A methionine in a loop of the YokE-like PH domain-containing protein from Desulfitibacter is the landmark of this binding site, with several side chains of a 65-residue helical minibinder gathered around it.

Target sequence: MHEFLENLYPKFDKVFKNSVKMTEVTVFSLQLTTKCALIMTNKSIYLLKKSFFGGVKAINFPLNKIELKVTGNELKIIADQYDANIKILDNRKVSLLNMALEKFIQFKNKPQI

Starting binder: MIDIIEQVANFVEYNSFQVERFIKKIRKNGDSEAGKKLKKQLKKYLKLMEYYKEELIEELLEEEA

Predicted starting complex, target first:
Amino acid sequence: MHEFLENLYPKFDKVFKNSVKMTEVTVFSLQLTTKCALIMTNKSIYLLKKSFFGGVKAINFPLNKIELKVTGNELKIIADQYDANIKILDNRKVSLLNMALEKFIQFKNKPQI
Amino acid sequence: MIDIIEQVANFVEYNSFQVERFIKKIRKNGDSEAGKKLKKQLKKYLKLMEYYKEELIEELLEEEA
């Protein structure tokens, strides 16, 4: 039961599609919580969060400018001037996240065009 | 895991919005230099999609073993 590309909630999907560069291929998409989604393309990691006002905001980092670490049921995100912890209560989502981390490491180690 | 075909189809569908974007821009630019450049970029994008699609297939087949 492995799904690399989950359908995001509609508002998250719209924001991601408006944020992603036309030349990027989405490789992994995960709705981590009701307020947070993580998407990886061949070039970047996109983090989508529901803002204070209820809208969804996107930030992104090149694959070589971000670190992702999973400890138990927490995802730690570390980038330049950005540090976040996301707790994931759904064990199935944690399994998917661990698979995403493996793919992230593969892409980091052999960047293609 | 029985759903390798379904996961591959989902990958193509998920990324098809970028192909749609390319096509819309190409129609808008016609036979101009910008239109010709966009056609080249679309071809490059389609090859890139195929590359990652094949990588996905390989990974899913390895997981079945």

The binder's first helix runs from the target's N-terminal segment, around L5, past T26 to that methionine, M22. Its second helix covers target V25 and reaches F4, K103 and F107. All structures and binding outcomes here are computational estimates from predicted interfaces, and none has been measured. Each mutant is made from, and compared with, the working design, meaning the best design so far.

## N15L and K25R

Substituting N15L and K25R in the first helix is predicted to be severely damaging. In the starting design, binder N15 rests against target T26 and hydrogen-bonds to its backbone, while binder K25 lies on target M22. The mutant cannot be placed reliably on the target, so its contacts are unknown. Leucine's inability to make that hydrogen bond is a plausible cause, though K25R may contribute.

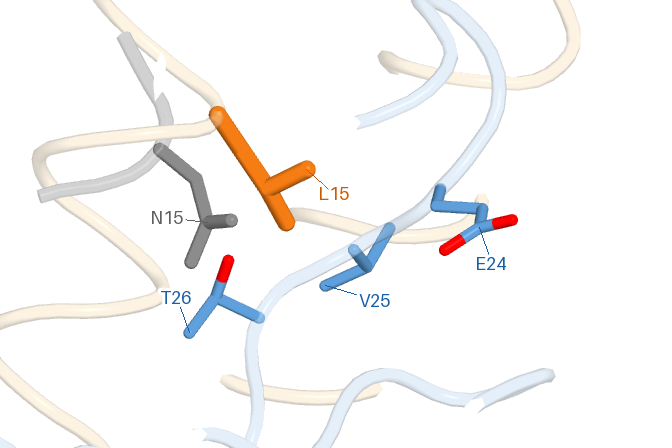
N15L, overlaid on the earlier design's pose near target E24, V25 and T26, with the old side chain gray, the new one orange and target residues blue. The close-ups each come from a single predicted structure, whose polar contacts are dashed; the description keeps to bonds found in a majority of the models.

## R21K and F22Y

With R21K and F22Y, predicted affinity is higher, and both enter the working design. Lysine at binder position 21 does what arginine did, bonding to the backbone of target K17 and touching target M22. Binder Y22 keeps a ring against the methionine and adds a hydrogen bond to its backbone, and binder Y45 now reaches it too. The new hydroxyl is the likeliest source of the gain, although it is not tested alone.

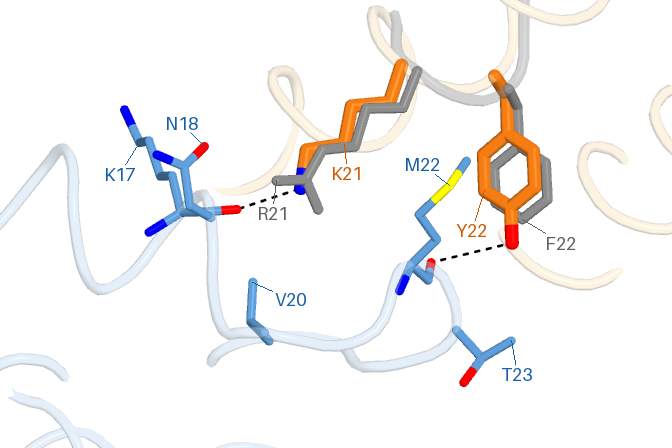
R21K and F22Y beside target K17, N18, V20, M22 and T23.

## F17K and Y22R

The pair F17K and Y22R lowers predicted affinity sharply. Binder F17 lies against target K17 and V20, whereas its lysine replacement only grazes target N7. Binder R22 bonds to the backbone of target K21 and M22, but neighbouring binder Q18 loses its hold on that loop. New loop contacts from binder L38 and Q41 do not compensate. The added positive charges may disturb how the first helix sits.

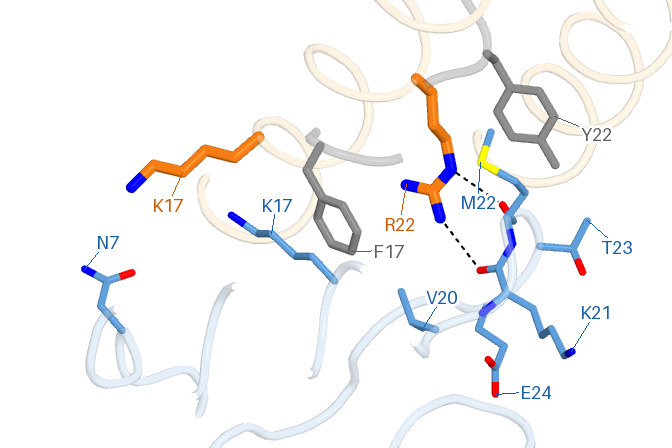
Y22R and F17K with target N7, K17 and the V20 to E24 loop.

## Y14S and K21M

Y14S with K21M is predicted to be tolerated, leaving the working design unchanged. Serine gives up the tyrosine's packing on target L5, T26 and S29 and its hydrogen bond to S29. Binder M21 still touches target M22 but cannot bond to the backbone of target K17. Meanwhile, binder Q7 gains hydrogen bonds to the backbone of target F4 and L5, which may offset these losses.

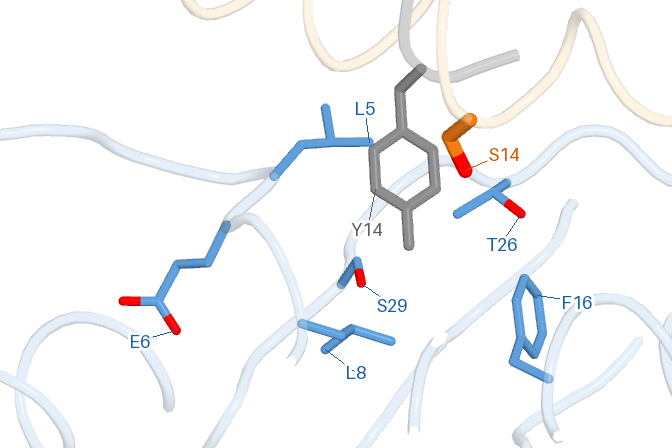
Y14S among target L5, E6, L8, F16, T26 and S29.

## Y14R and F17V

Combining Y14R with F17V is predicted to be advantageous, and both are carried forward. Binder R14 extends along target L8, F16 and T26 and forms a salt bridge with D13. Arginine suits such a patch, offering a long stem for packing and a charged tip for the acid. The smaller binder V17 keeps contact with target K17 but not V20. Binder Q7 gains the same bonds as in the previous mutant, so these alone are unlikely to explain the improvement.

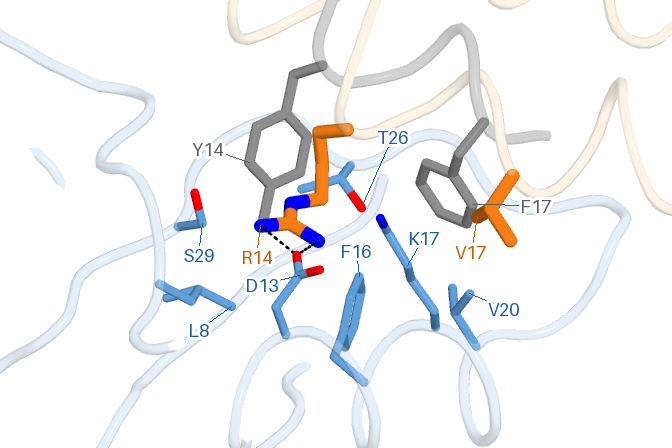
Y14R and F17V with target L8, D13, F16, K17, V20, T26 and S29.

## F11V and K25L

Predicted affinity for the F11V and K25L mutant is much lower. Binder F11 spans target L5 and V25, linking the N-terminal segment to the methionine's loop, while valine reaches only L5. Binder R14 also shifts away from target L8 and F16 toward E6 and N7. Since binder L25 preserves the contact with target M22, the missing aromatic ring is the more probable cause.

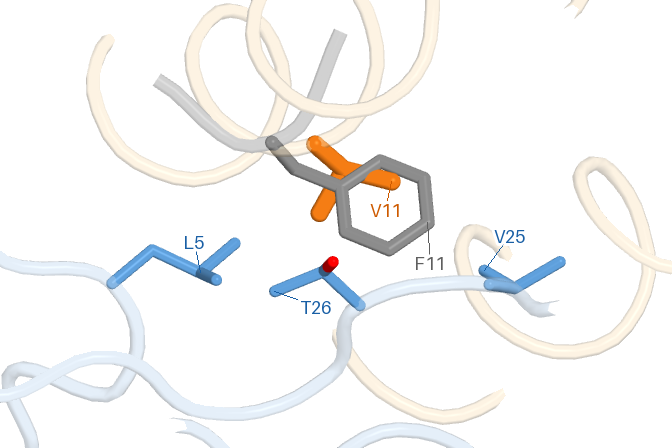
F11V next to target L5, V25 and T26.

## N10K and K25A

N10K and K25A together leave predicted affinity about the same, and neither is kept. Binder K10 trades a hydrogen bond to the backbone of target L5 for packing on that residue and a salt bridge with target E3. Binder A25 is too short to stay in contact with target M22. Either the gains and losses cancel, or neither position contributes much.

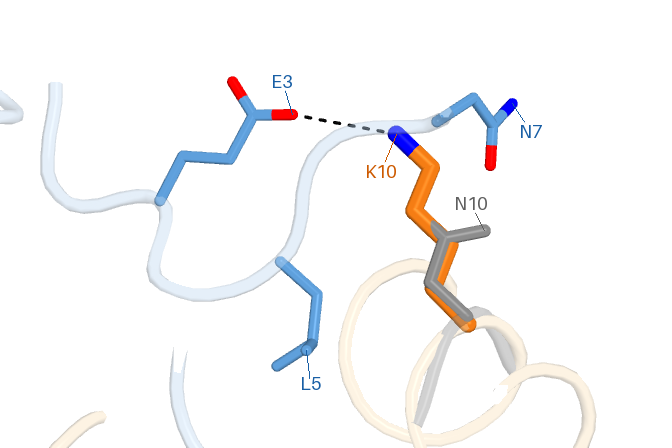
N10K near target E3, L5 and N7.

## E6K, Q18N, L48A and E63M

The set E6K, Q18N, L48A and E63M raises predicted affinity and joins the working design. Binder Q18 bonds to the backbone of target E24, and the shorter asparagine also engages the backbone of target K21 and M22, suggesting a closer fit to the loop.

In the second helix, binder M63 exchanges a hydrogen bond to target H2 for broader packing across H2, F4 and M99. Binder A48 touches target I113 instead of V25, and binder Y52 gains hydrogen bonds to target Q112 and I113. Binder position 6 makes no lasting contact either way. The credit cannot be assigned to any one substitution.

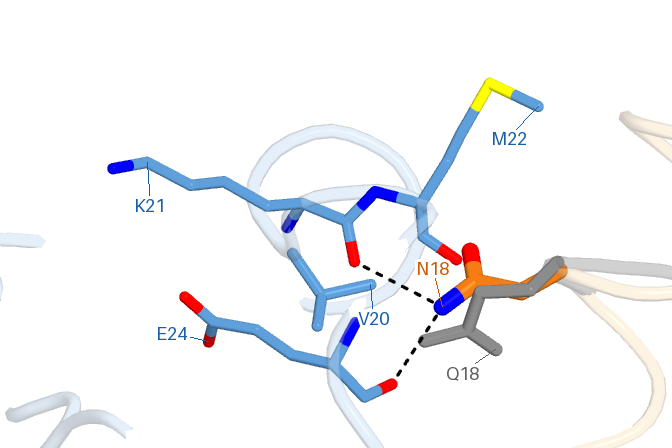
Q18N beside target V20, K21, M22 and E24.

## I2L and E55Q

The substitutions I2L and E55Q are predicted to be neutral and are not adopted. Binder I2, in a loop ahead of the first helix, touches target H2, and leucine loses that contact. Binder E55 only brushes target K103 and F107, and glutamine brushes just F107. Both positions appear peripheral.

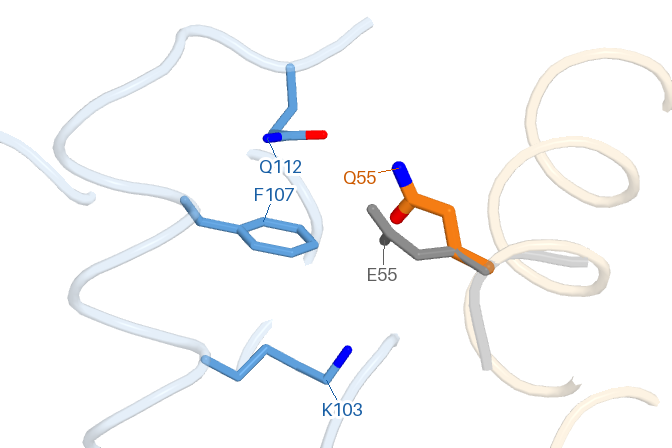
E55Q with target K103, F107 and Q112.

## R14Y and N18Q

Restoring two starting residues through R14Y and N18Q gives lower predicted affinity. Binder Y14 packs broadly and hydrogen-bonds to target E6 and S29, but cannot form the salt bridge with D13. Binder Q18 keeps the bond to the backbone of target E24 and loses those to target K21 and M22. The tyrosine's contacts apparently do not make up for what the pair gives away, and the working design retains R14 and N18.

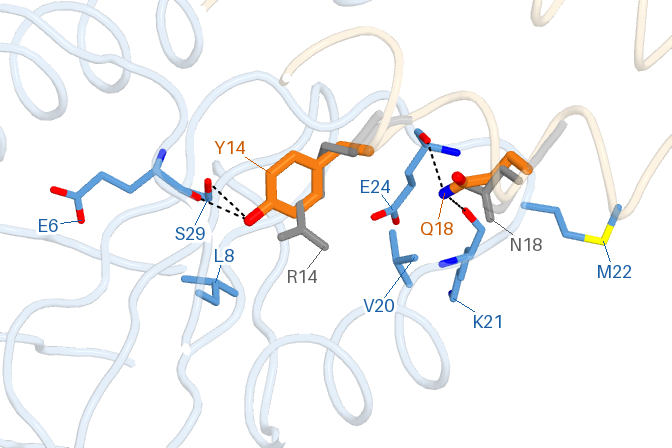
R14Y and N18Q with target E6, L8, V20, K21, M22, E24 and S29.

## N10R and A48L

N10R plus A48L makes little difference to predicted affinity, so the working design stands. Binder R10 keeps the bond to the backbone of target L5, adding a salt bridge with E3 and packing on L5 and N7. Binder L48 returns from target I113 to V25, and binder Y52 loses its bond to I113. A gain in one helix may be balanced by a loss in the other.

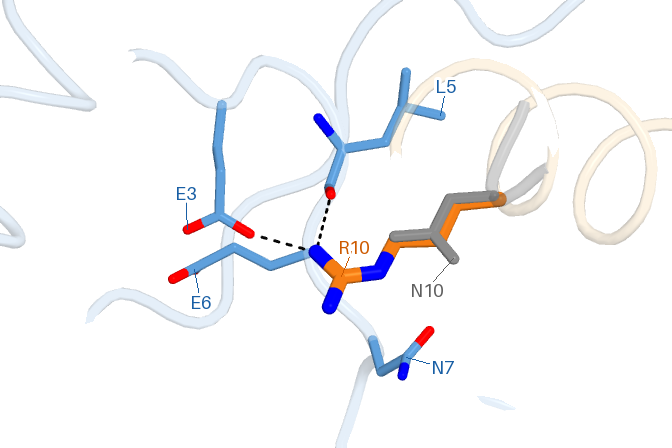
N10R alongside target E3, L5, E6 and N7.

## R14A and Y22W

The mutant carrying R14A and Y22W is predicted to be tolerated, but is not taken forward. Binder A14 touches only target T26, giving up the D13 salt bridge and most of the arginine's packing. Binder W22, like tyrosine, lies on target M22 and bonds to its backbone. Binder E13 finds a salt bridge with target K17, though it also nears the like-charged target D13. The contacts do not fully explain why so large a truncation costs so little, but the arginine appears dispensable here.

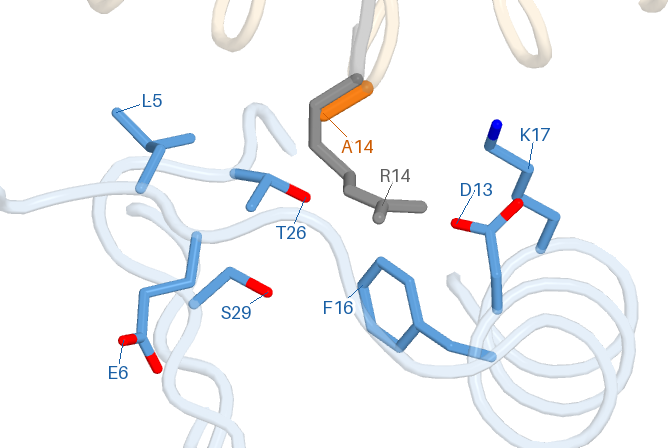
R14A amid target L5, E6, D13, F16, K17, T26 and S29.

## V12I, K21R, Q41E and Y45F

With V12I, K21R, Q41E and Y45F, predicted affinity is essentially unchanged, and none is retained. Binder positions 12 and 41 have no stable target contact before or after. Binder F45 still covers target T23 and V25 but lacks the hydroxyl that bonds to the backbone of E24, and binder Y22 loses its bond to target M22. Binder R21 adds a bond to the backbone of target V20, which may compensate.

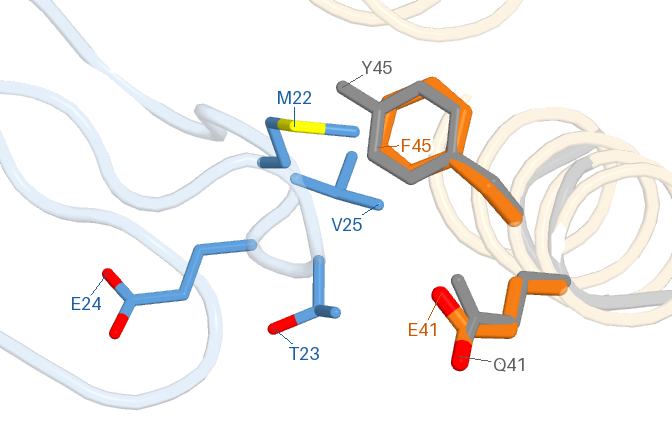
Y45F and Q41E by target M22, T23, E24 and V25.

## K21L, Y22F, M49F and Y51H

Together, K21L, Y22F, M49F and Y51H are predicted to be highly damaging. Binder L21 and F22 still touch target M22, but neither side chain can hydrogen-bond to the target backbone. Binder N18 and Y45 also lose their bonds to target K21 and E24, respectively. Binder F49 scarcely meets target V25, where methionine had packed, while binder H51 keeps the contact with target I113. Earlier mutants tolerate losing some of these bonds, so the cumulative loss, perhaps with poorer packing on V25, is a likely explanation.

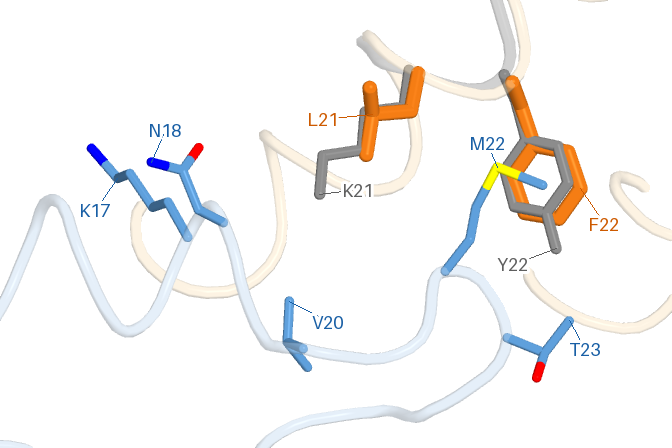
K21L and Y22F with target K17, N18, V20, M22 and T23.

## N10L, Y22H, Y45F and L60F

Introducing N10L, Y22H, Y45F and L60F lowers predicted affinity. Binder L10, H22 and F45 lie against target L5, M22 and E24, respectively, but each lacks its predecessor's hydrogen bond to the backbone there. Binder F60 keeps target F4 and adds H2. Nonpolar contact seems a poor substitute when these bonds are lost together, although Y45F is tolerated in an earlier combination.

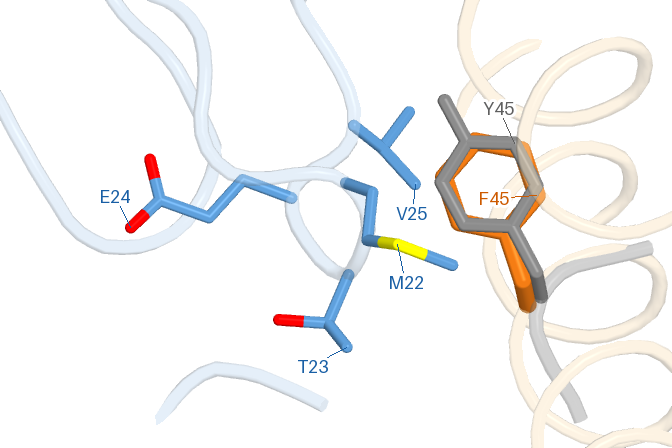
Y45F against target M22, T23, E24 and V25.

## R14E and N18D

The acidic pair R14E and N18D gives far lower predicted affinity, and the working design stays as it is. No dependable bound arrangement emerges, so any explanation rests on the old contacts. Binder E14 would put a negative charge near target D13, the arginine's former partner. Binder D18 could not donate hydrogen bonds to the loop's backbone carbonyls as asparagine can. Since alanine is tolerated at position 14, repulsion or the lost donor is a better explanation than the missing salt bridge alone.

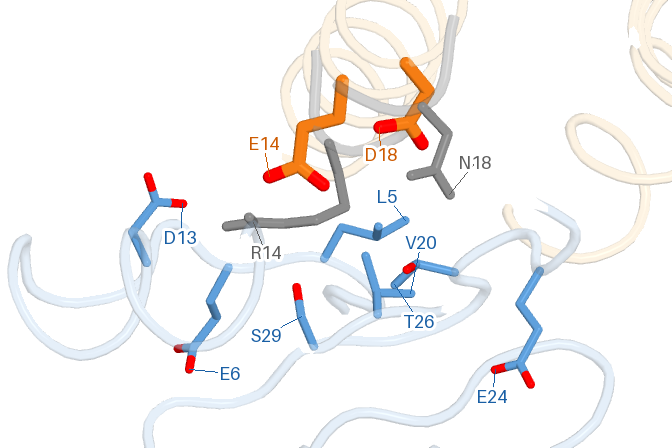
R14E and N18D, overlaid on the earlier design's pose, with target L5, E6, D13, V20, E24, T26 and S29.

## The resulting design

The best design carries E6K, Y14R, F17V, Q18N, R21K, F22Y, L48A and E63M. Its interface is modelled with confidence, and its predicted affinity is much higher than that of the starting binder.

Final binder: MIDIIKQVANFVERNSVNVEKYIKKIRKNGDSEAGKKLKKQLKKYLKAMEYYKEELIEELLEMEA

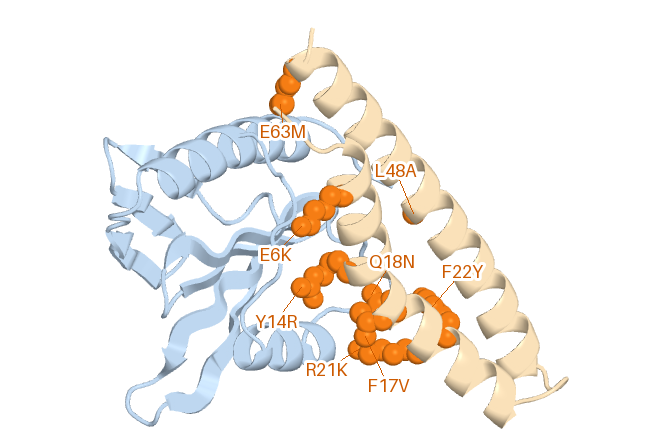
The whole final complex, with the target pale blue, the binder pale orange and side chains that differ from the start as orange spheres.

## What the target wants

The predictions favor a binder that packs around target M22 and V25 while hydrogen-bonding to the backbone from target K17 to T26. On the binder, that means asparagine at 15 and 18, lysine or arginine at 21, tyrosine or tryptophan at 22, and an aromatic ring at 45, where tyrosine adds a backbone bond. Nonpolar support comes from binder F11 between target L5 and V25, binder M49 and Y52 on V25, and binder L56, L60 and M63 around target F4.

Binder position 14 is more permissive: arginine pairs with target D13, but small residues are tolerated in the combinations tried. Position 10 accepts asparagine or a basic residue, and positions 2, 12, 41 and 55 accept conservative changes.

The predictions disfavor acidic residues at binder positions 14 and 18 together, basic ones at 17 and 22 together, and combinations that shrink F11, put leucine at 15 or strip several backbone hydrogen bonds at once. Because every mutant combines substitutions, each single-position preference remains an inference.